Interviewer: Which surface does the binder cover?

Designer: A patch of strands and neighbouring loops on a transcription elongation factor from the TACK group. The structures and binding outcomes here are all predicted, not measured.

Interviewer: The target is: MGRKKRRRTFALKRVKRQSSMFRCPSCQHTSIVIDIDRKAGIARISCINCGLKRTIEVGEEEEQVDVYARFYDSFTEGT

The starting nanobody, numbered sequentially along its chain, is: DVQLVESGGGLVQPGGSLRLSCAASESISSGYTMAWYRQGPGEQRELVAVILSGGNPLYADSVKGRFTISRDNAKNMVYLLMSNLRPEDTAVYYCNRLWAEPWGQGTQVTVSS

Predicted structure:
Amino acid sequence: MGRKKRRRTFALKRVKRQSSMFRCPSCQHTSIVIDIDRKAGIARISCINCGLKRTIEVGEEEEQVDVYARFYDSFTEGT
Amino acid sequence: DVQLVESGGGLVQPGGSLRLSCAASESISSGYTMAWYRQGPGEQRELVAVILSGGNPLYADSVKGRFTISRDNAKNMVYLLMSNLRPEDTAVYYCNRLWAEPWGQGTQVTVSS
């Protein structure tokens, strides 16, 4: 008898697991999105809630989580 | 040589609906997060809605529940379905990757009785 726990797992996944969006260090909402332009070697970081924007250089092997970590560190170091 | 073409704007009454379309070249849209922005008179351009490359949408609070972003990757199209429109939604609407250059000409949406 097949369990329908897959539907429950799917519903739990909708509890804001942020695999491709991140918490904004400025406004604290989960509203950061990142665009990696590998041809240009840059990442564009934006918050749809507060309008924060940043452009940083991206390494060949970096993914969005790596970009976010560096962005977050650089954002908070000036406090 | 035009890489982004926004369309579907117009004059609509409060409470009305419009569907915006964005024809973007494959080099701009394929595999990227795409977004709709708007700019009112004398205002800064602001993000309105985002659709991740995997199809997950995000919305600004001011439009959440009223606007729906979608994409058709086979046709390199991005859409914004706007419902329950309000006068404050009046703006030129643009589509693009996340804050990339260059921009299209945009499409004017005017909500007025």
């Amino acid at each position: 008898m097949g369990r329908k726990k897959r539907r429950r797992t799917f519903a739990l996944k909708r509890v804001k697991r942020q695999s491709s969006m991140f918490r904004c260090p400025s406004c604290q909402h989960t509203s950061i999105v990142i665009d990696i332009d590998r041809k240009a070697g840059i990442a564009r970081i934006s918050c749809i809630n507060c309008g924060l924007k940043r452009t940083i250089e991206v390494g060949e092997e970096e993914e969005q989580v790596d970009v976010y970590a560096r962005f977050y560190d650089s954002f908070t170091e000036g406090t | 040589d035009v890489q982004l073409v926004e369309s579907g704007g117009g004059l609509v009454q409060p409470g009305g609906s419009l569907r915006l379309s964005c024809a973007a070249s494959e080099s701009i849209s394929s595999g990227y997060t795409m977004a709709w922005y708007r700019q009112g008179p004398g205002e800064q351009r602001e993000l309105v809605a985002v659709i991740l490359s995997g199809g997950n949408p995000l919305y600004a609070d001011s439009v959440k529940g009223r606007f729906t972003i979608s994409r058709d990757n086979a046709k390199n199209m991005v859409y914004l379905l706007m419902s329950n429109l309000r006068p404050e939604d009046t703006a030129v609407y643009y589509c693009n990757r996340l804050w990339a250059e260059p921009w299209g000409q945009g499409t004017q949406v005017t909500v007025s009785s």

First comes Leu98Phe in CDR3, where leucine rests on target Val33, Ile34, Asp35 and Ser46. Would binding suffer?

Designer: Yes, predicted binding suffers. The ring reaches target Arg44 and Ile45 but loses Ile34, so it may fit these strands less well.

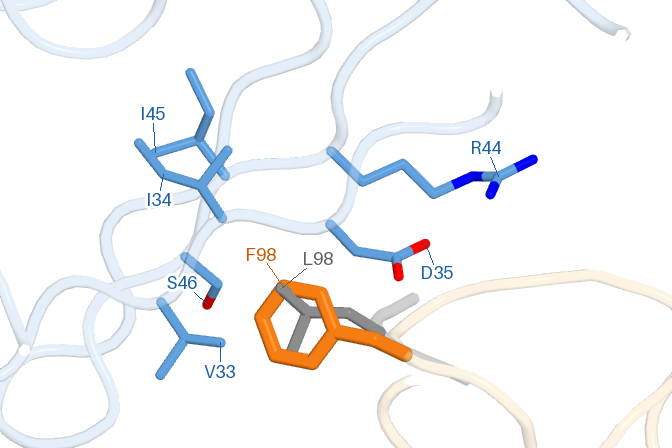
Leu98Phe near target Val33, Ile34 and Ser46, with the old side chain gray, the new orange and the target blue. The close-ups each come from a single predicted structure, whose polar contacts are dashed; a bond that most other predictions lack is treated as absent in the text.

Interviewer: Thr33Asn+Leu98Phe adds a CDR1 swap, where threonine grazes target Ile34. Which way does binding move?

Designer: Sharply downward in the prediction, with no reliable pose. Leu98Phe alone costs less, so Thr33Asn seems to add harm.

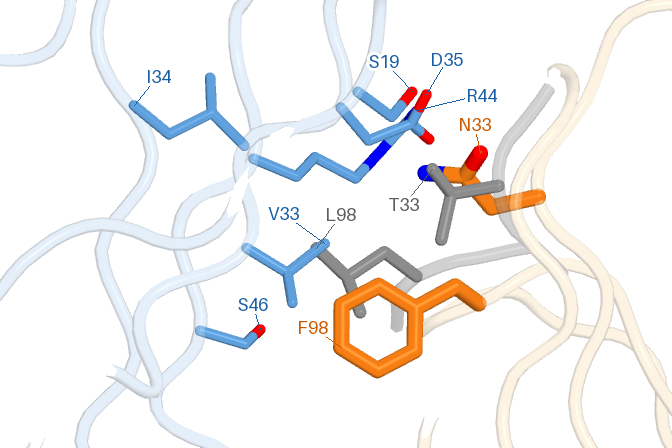
Thr33Asn+Leu98Phe near target Val33, Ile34 and Asp35.

Interviewer: In Leu52Ser+Trp99Gln, the CDR2 leucine lies against target Ser20, while the CDR3 tryptophan hydrogen-bonds to target Ser46 and leans on Lys53. Better, worse or tie?

Designer: Far worse, as modelled, with no convincing placement. Both swaps remove nonpolar surface, but their effects can't be separated.

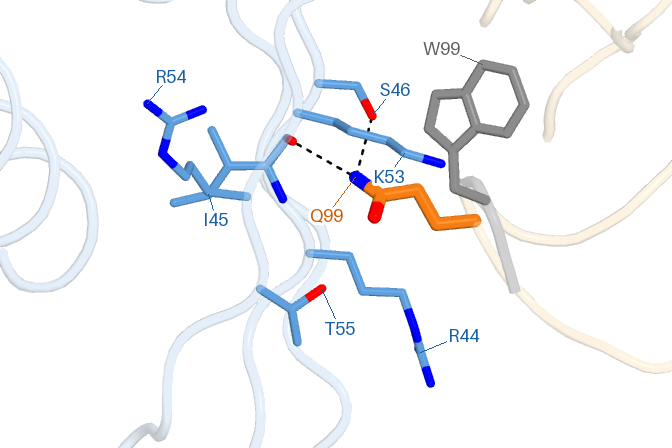
Trp99Gln near target Ser46 and Lys53.

Interviewer: Would Trp99Glu, replacing that same tryptophan, hurt binding?

Designer: Yes, it is predicted to. Glutamate forms a salt bridge with target Lys53, but the hydrogen bond to Ser46 goes, as does binder Leu98's contact there. An exposed charge pair probably can't repay that.

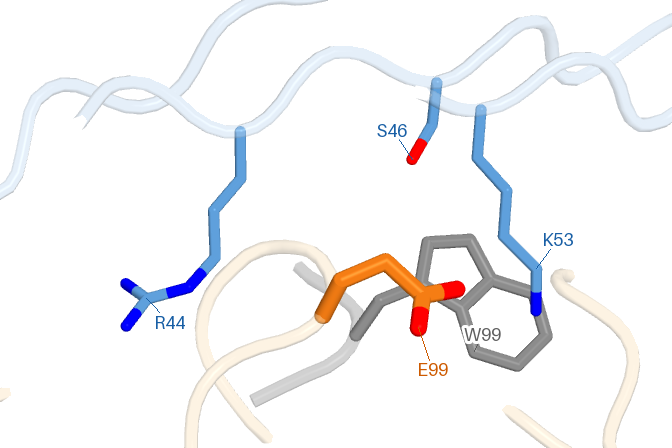
Trp99Glu near target Ser46 and Lys53.

Interviewer: And the direction for Leu52Asn, at the leucine touching target Ser20?

Designer: Computed binding falls steeply, leaving no dependable pose. Asparagine is similar in size but polar, suggesting that nonpolar packing matters against this loop.

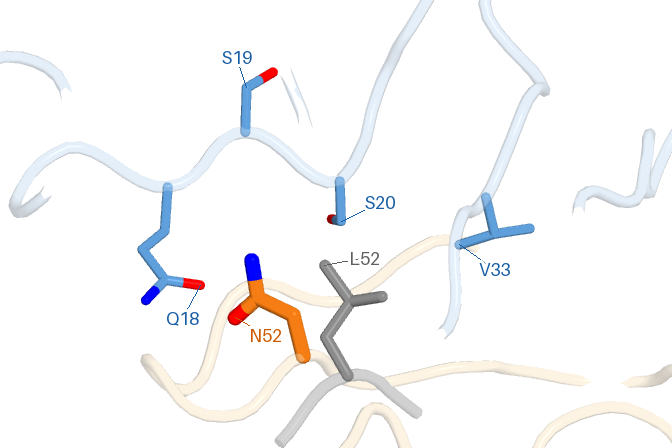
Leu52Asn near target Ser19, Ser20 and Val33.

Interviewer: How would you tag Tyr59Val in CDR2, where tyrosine only brushes target Ile48?

Designer: Better in the prediction, so it becomes the incumbent. Valine also just brushes Ile48, and the contacts don't explain the gain.

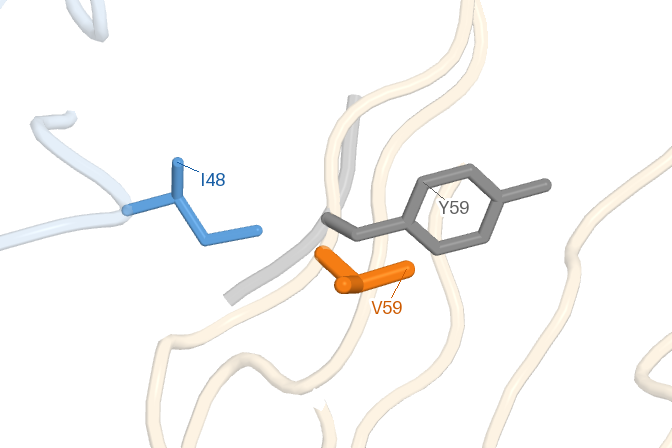
Tyr59Val near target Ile48.

Interviewer: Ser53Phe+Leu58Asn changes CDR2 further. The serine hydrogen-bonds to target Ser19, and the leucine contacts target Met21, Ser31 and Ile48. Would binding suffer?

Designer: No, predicted binding improves, and both swaps join Tyr59Val in the incumbent. Phenylalanine skims Ser19, asparagine keeps Met21 and Ile48, and binder Leu98 gains target Ile45. The binder may sit more snugly, but neither swap can take the credit alone.

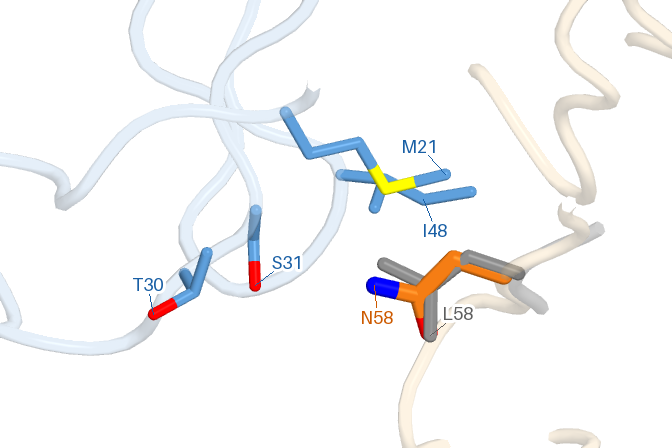
Leu58Asn near target Met21, Ser31 and Ile48.

Interviewer: Which direction for Ala100Glu in CDR3, where alanine grazes target Arg44?

Designer: Strongly downward, with no credible pose predicted. Although Arg44 is positive, target Asp35 and Asp37 are nearby and may repel another acid.

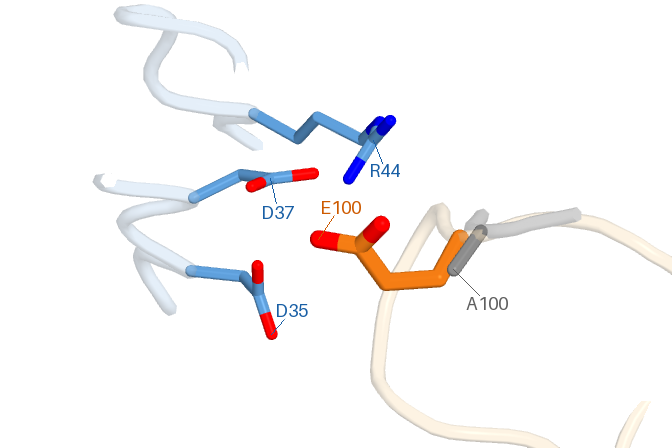
Ala100Glu, overlaid on the earlier pose, near target Asp35, Asp37 and Arg44.

Interviewer: In Tyr32Met+Phe53Leu, the CDR1 tyrosine lightly touches target Asp35 and Ile36, and the phenylalanine skims target Ser19. Your tag?

Designer: Much worse, as computed. Methionine brushes Asp35 and the new leucine has no stable partner. Binder Thr33 and Arg97 gain contact with target Asp35, but binder Asn58 loses Ile48, and Leu98 loses Ile34 and Ile45. That lost packing may be the cost, whichever swap causes it.

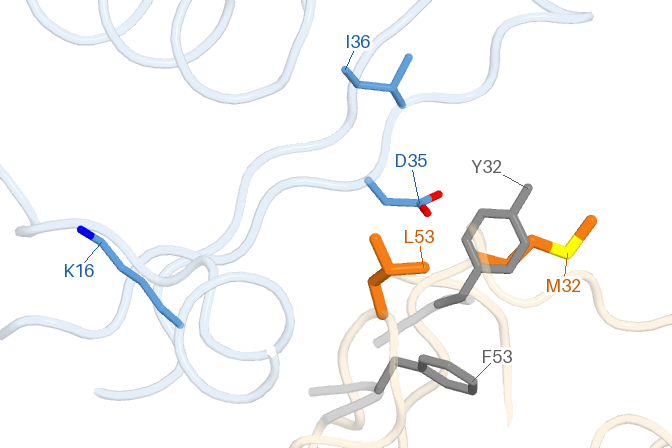
Tyr32Met+Phe53Leu near target Lys16, Asp35 and Ile36.

Interviewer: Binder Leu52 now covers target Ser20 and Met21, and Leu98 spans target Val33, Ile34, Asp35, Ile45 and Ser46. Would Leu52Ala+Leu98Met weaken binding?

Designer: Yes, severely in the prediction, and no trustworthy pose emerges. Shortening one leucine and making the other more flexible could loosen two patches at once.

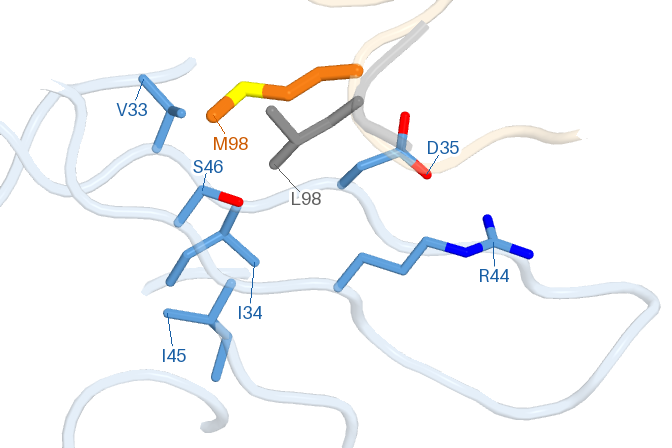
Leu98Met, overlaid on the earlier pose, near target Val33, Ile45 and Ser46.

Interviewer: Which direction for Leu98Ile, at that same spot on the strands?

Designer: No real change is predicted, so the incumbent stays. Isoleucine keeps only target Val33 and Asp35, while binder Arg97 adds packing on Asp35. A nonpolar side chain of leucine's size apparently suffices.

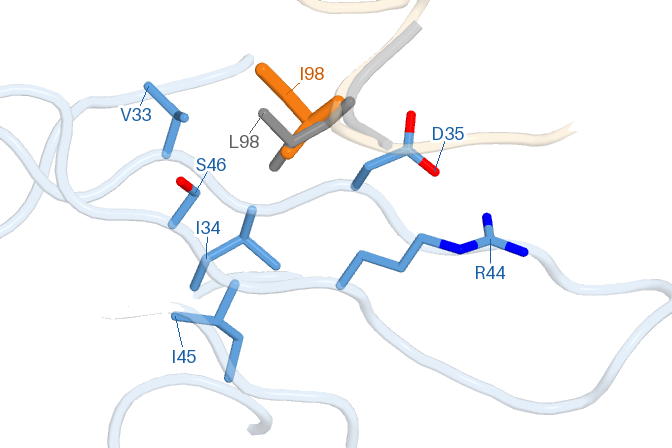
Leu98Ile near target Val33 and Asp35.

Interviewer: Leu52Glu+Arg97Asn replaces the leucine on target Ser20 and Met21, and a CDR3 arginine that salt-bridges target Asp35 close to the like-charged Arg44. Better, worse or tie?

Designer: Far worse, as modelled. The binder shifts, glutamate only grazes the target, and asparagine has no lasting contact. Binder Thr33 gains hydrogen bonds to target Asp35, but they seem insufficient when the salt bridge and packing on target Val33 are gone.

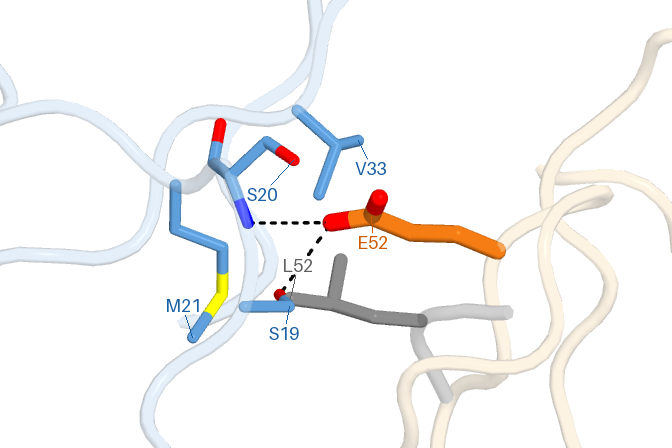
Leu52Glu near target Ser20, Met21 and Val33.

Interviewer: Would Ala100Trp, at the alanine beside target Arg44, cost binding?

Designer: No, predicted binding holds about steady, and the incumbent remains. Tryptophan rests on target Asp37 and binder Arg97 moves clear of target Arg44, but binder Leu98 loses Ile45. Bulk fits here, so glutamate's problem was probably charge.

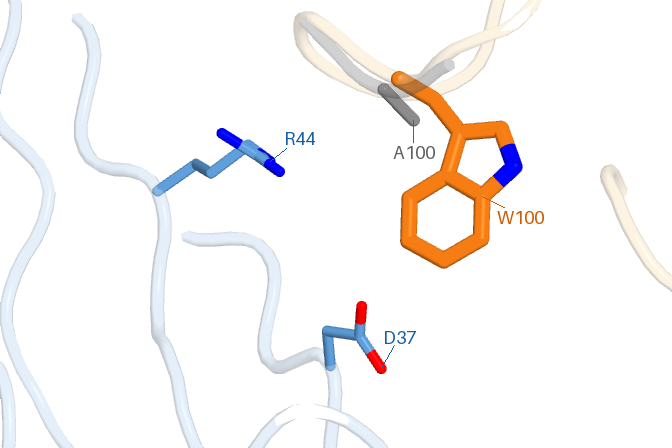
Ala100Trp near target Asp37 and Arg44.

Interviewer: Which way for Arg97Ala, at the arginine paired with target Asp35?

Designer: Steeply downward in the prediction, with no reliable pose. This lone swap suggests the salt bridge far outweighs any repulsion from target Arg44.

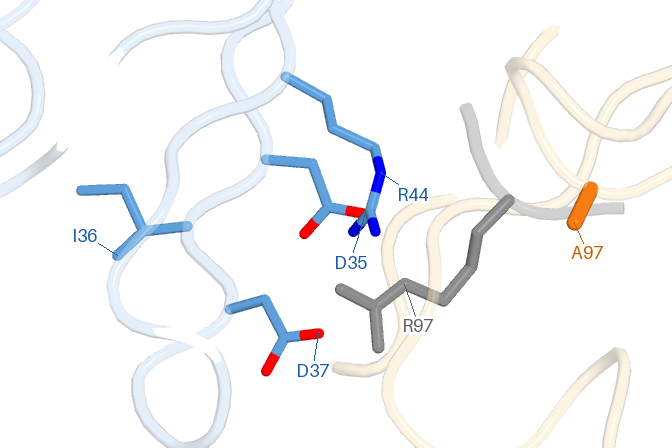
Arg97Ala near target Asp35, Asp37 and Arg44.

Interviewer: What tag for Tyr32Ala+Arg97Asn, replacing that arginine and the tyrosine that brushes target Asp35 and Ile36?

Designer: Much worse, as computed. The pose moves, alanine grazes Asp35 and asparagine finds no steady partner. Binder Thr33 again hydrogen-bonds to Asp35, but binder Val50 and Leu98 lose strand contacts. The missing positive charge is a likely contributor.

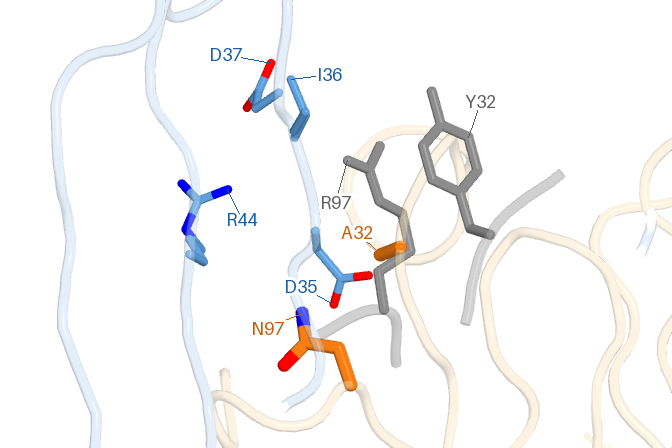
Tyr32Ala+Arg97Asn near target Asp35, Ile36 and Arg44.

Interviewer: Phe53Gly+Arg97Phe changes the residues at target Ser19 and Asp35, respectively. Would binding suffer?

Designer: Yes, heavily, in the prediction. The binder shifts, with glycine grazing target Gln18 and the new ring meeting target Phe10, Leu12 and Val15. That nonpolar patch doesn't appear to make up for the lost salt bridge and strand packing.

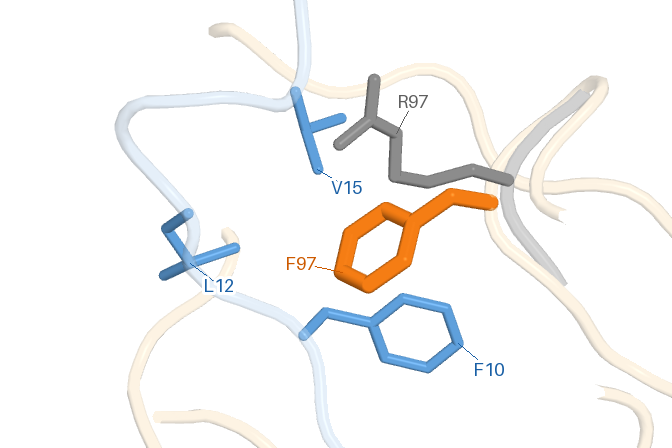
Arg97Phe near target Phe10, Leu12 and Val15, with the old binder overlaid on the new pose.

Interviewer: And the direction for Phe53Ile+Pro57Arg, where phenylalanine skims target Ser19 and the CDR2 proline skims target Met21?

Designer: Downward, as modelled. Both replacements keep those faint touches, so contacts offer no explanation. Losing proline's stiffness might matter, but neither swap is isolated.

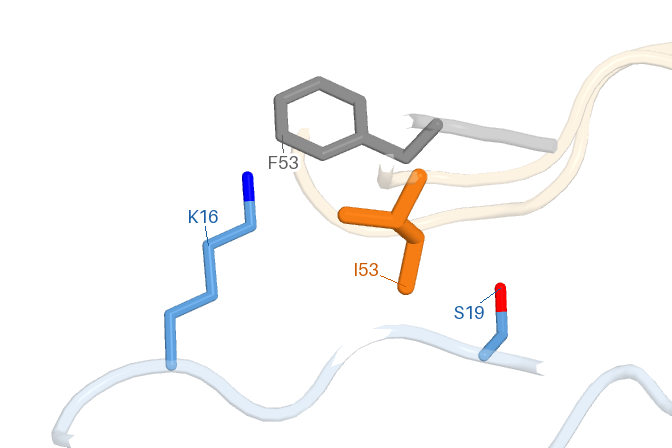
Phe53Ile near target Lys16 and Ser19.

Interviewer: How do you tag Leu98Thr, at the leucine spanning target Val33, Ile34, Asp35, Ile45 and Ser46?

Designer: Far worse in the prediction. Threonine merely brushes target Val33, Asp35, Arg44 and Ser46. It branches like the tolerated isoleucine, so its smaller size and polarity are the likelier problems.

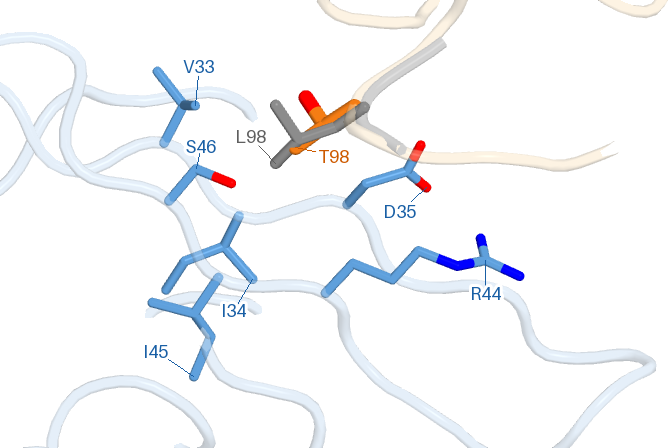
Leu98Thr near target Val33, Asp35 and Ser46.

Interviewer: Which candidate is best overall?

Designer: The one carrying Ser53Phe+Leu58Asn+Tyr59Val, with a confidently modelled interface and far better predicted binding than the start.

Its sequence is: DVQLVESGGGLVQPGGSLRLSCAASESISSGYTMAWYRQGPGEQRELVAVILFGGNPNVADSVKGRFTISRDNAKNMVYLLMSNLRPEDTAVYYCNRLWAEPWGQGTQVTVSS

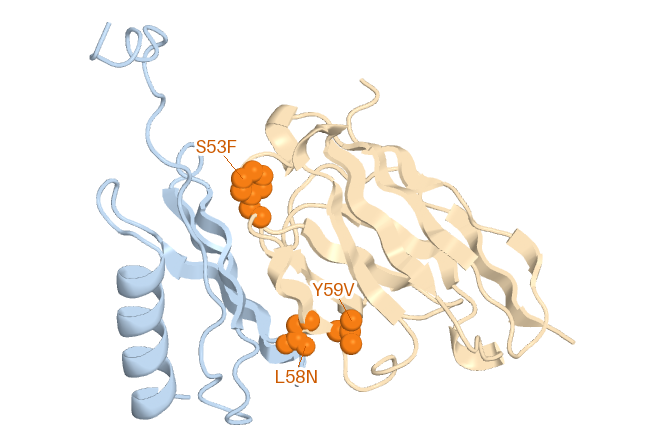
The final complex, with the target pale blue, the binder pale orange and side chains that differ from the start as orange spheres.

Interviewer: What does this target want from a binder?

Designer: The predictions favor a CDR3 with positively charged Arg97 facing target Asp35, leucine or isoleucine at 98 against the strands, and Trp99 on target Ser46 and Lys53. They also favor nonpolar Leu52 on target Ser20 and Met21. Binder Leu47 and Val50 cover target Ile48, with Val50 also on Val33, though neither is varied. Val59 and the Phe53 and Asn58 pair are preferred, for less evident reasons.

They disfavor removing the binder's arginine at 97, a polar residue at 52, phenylalanine or threonine at 98, and glutamate at 99 or 100, even with a positive target residue nearby.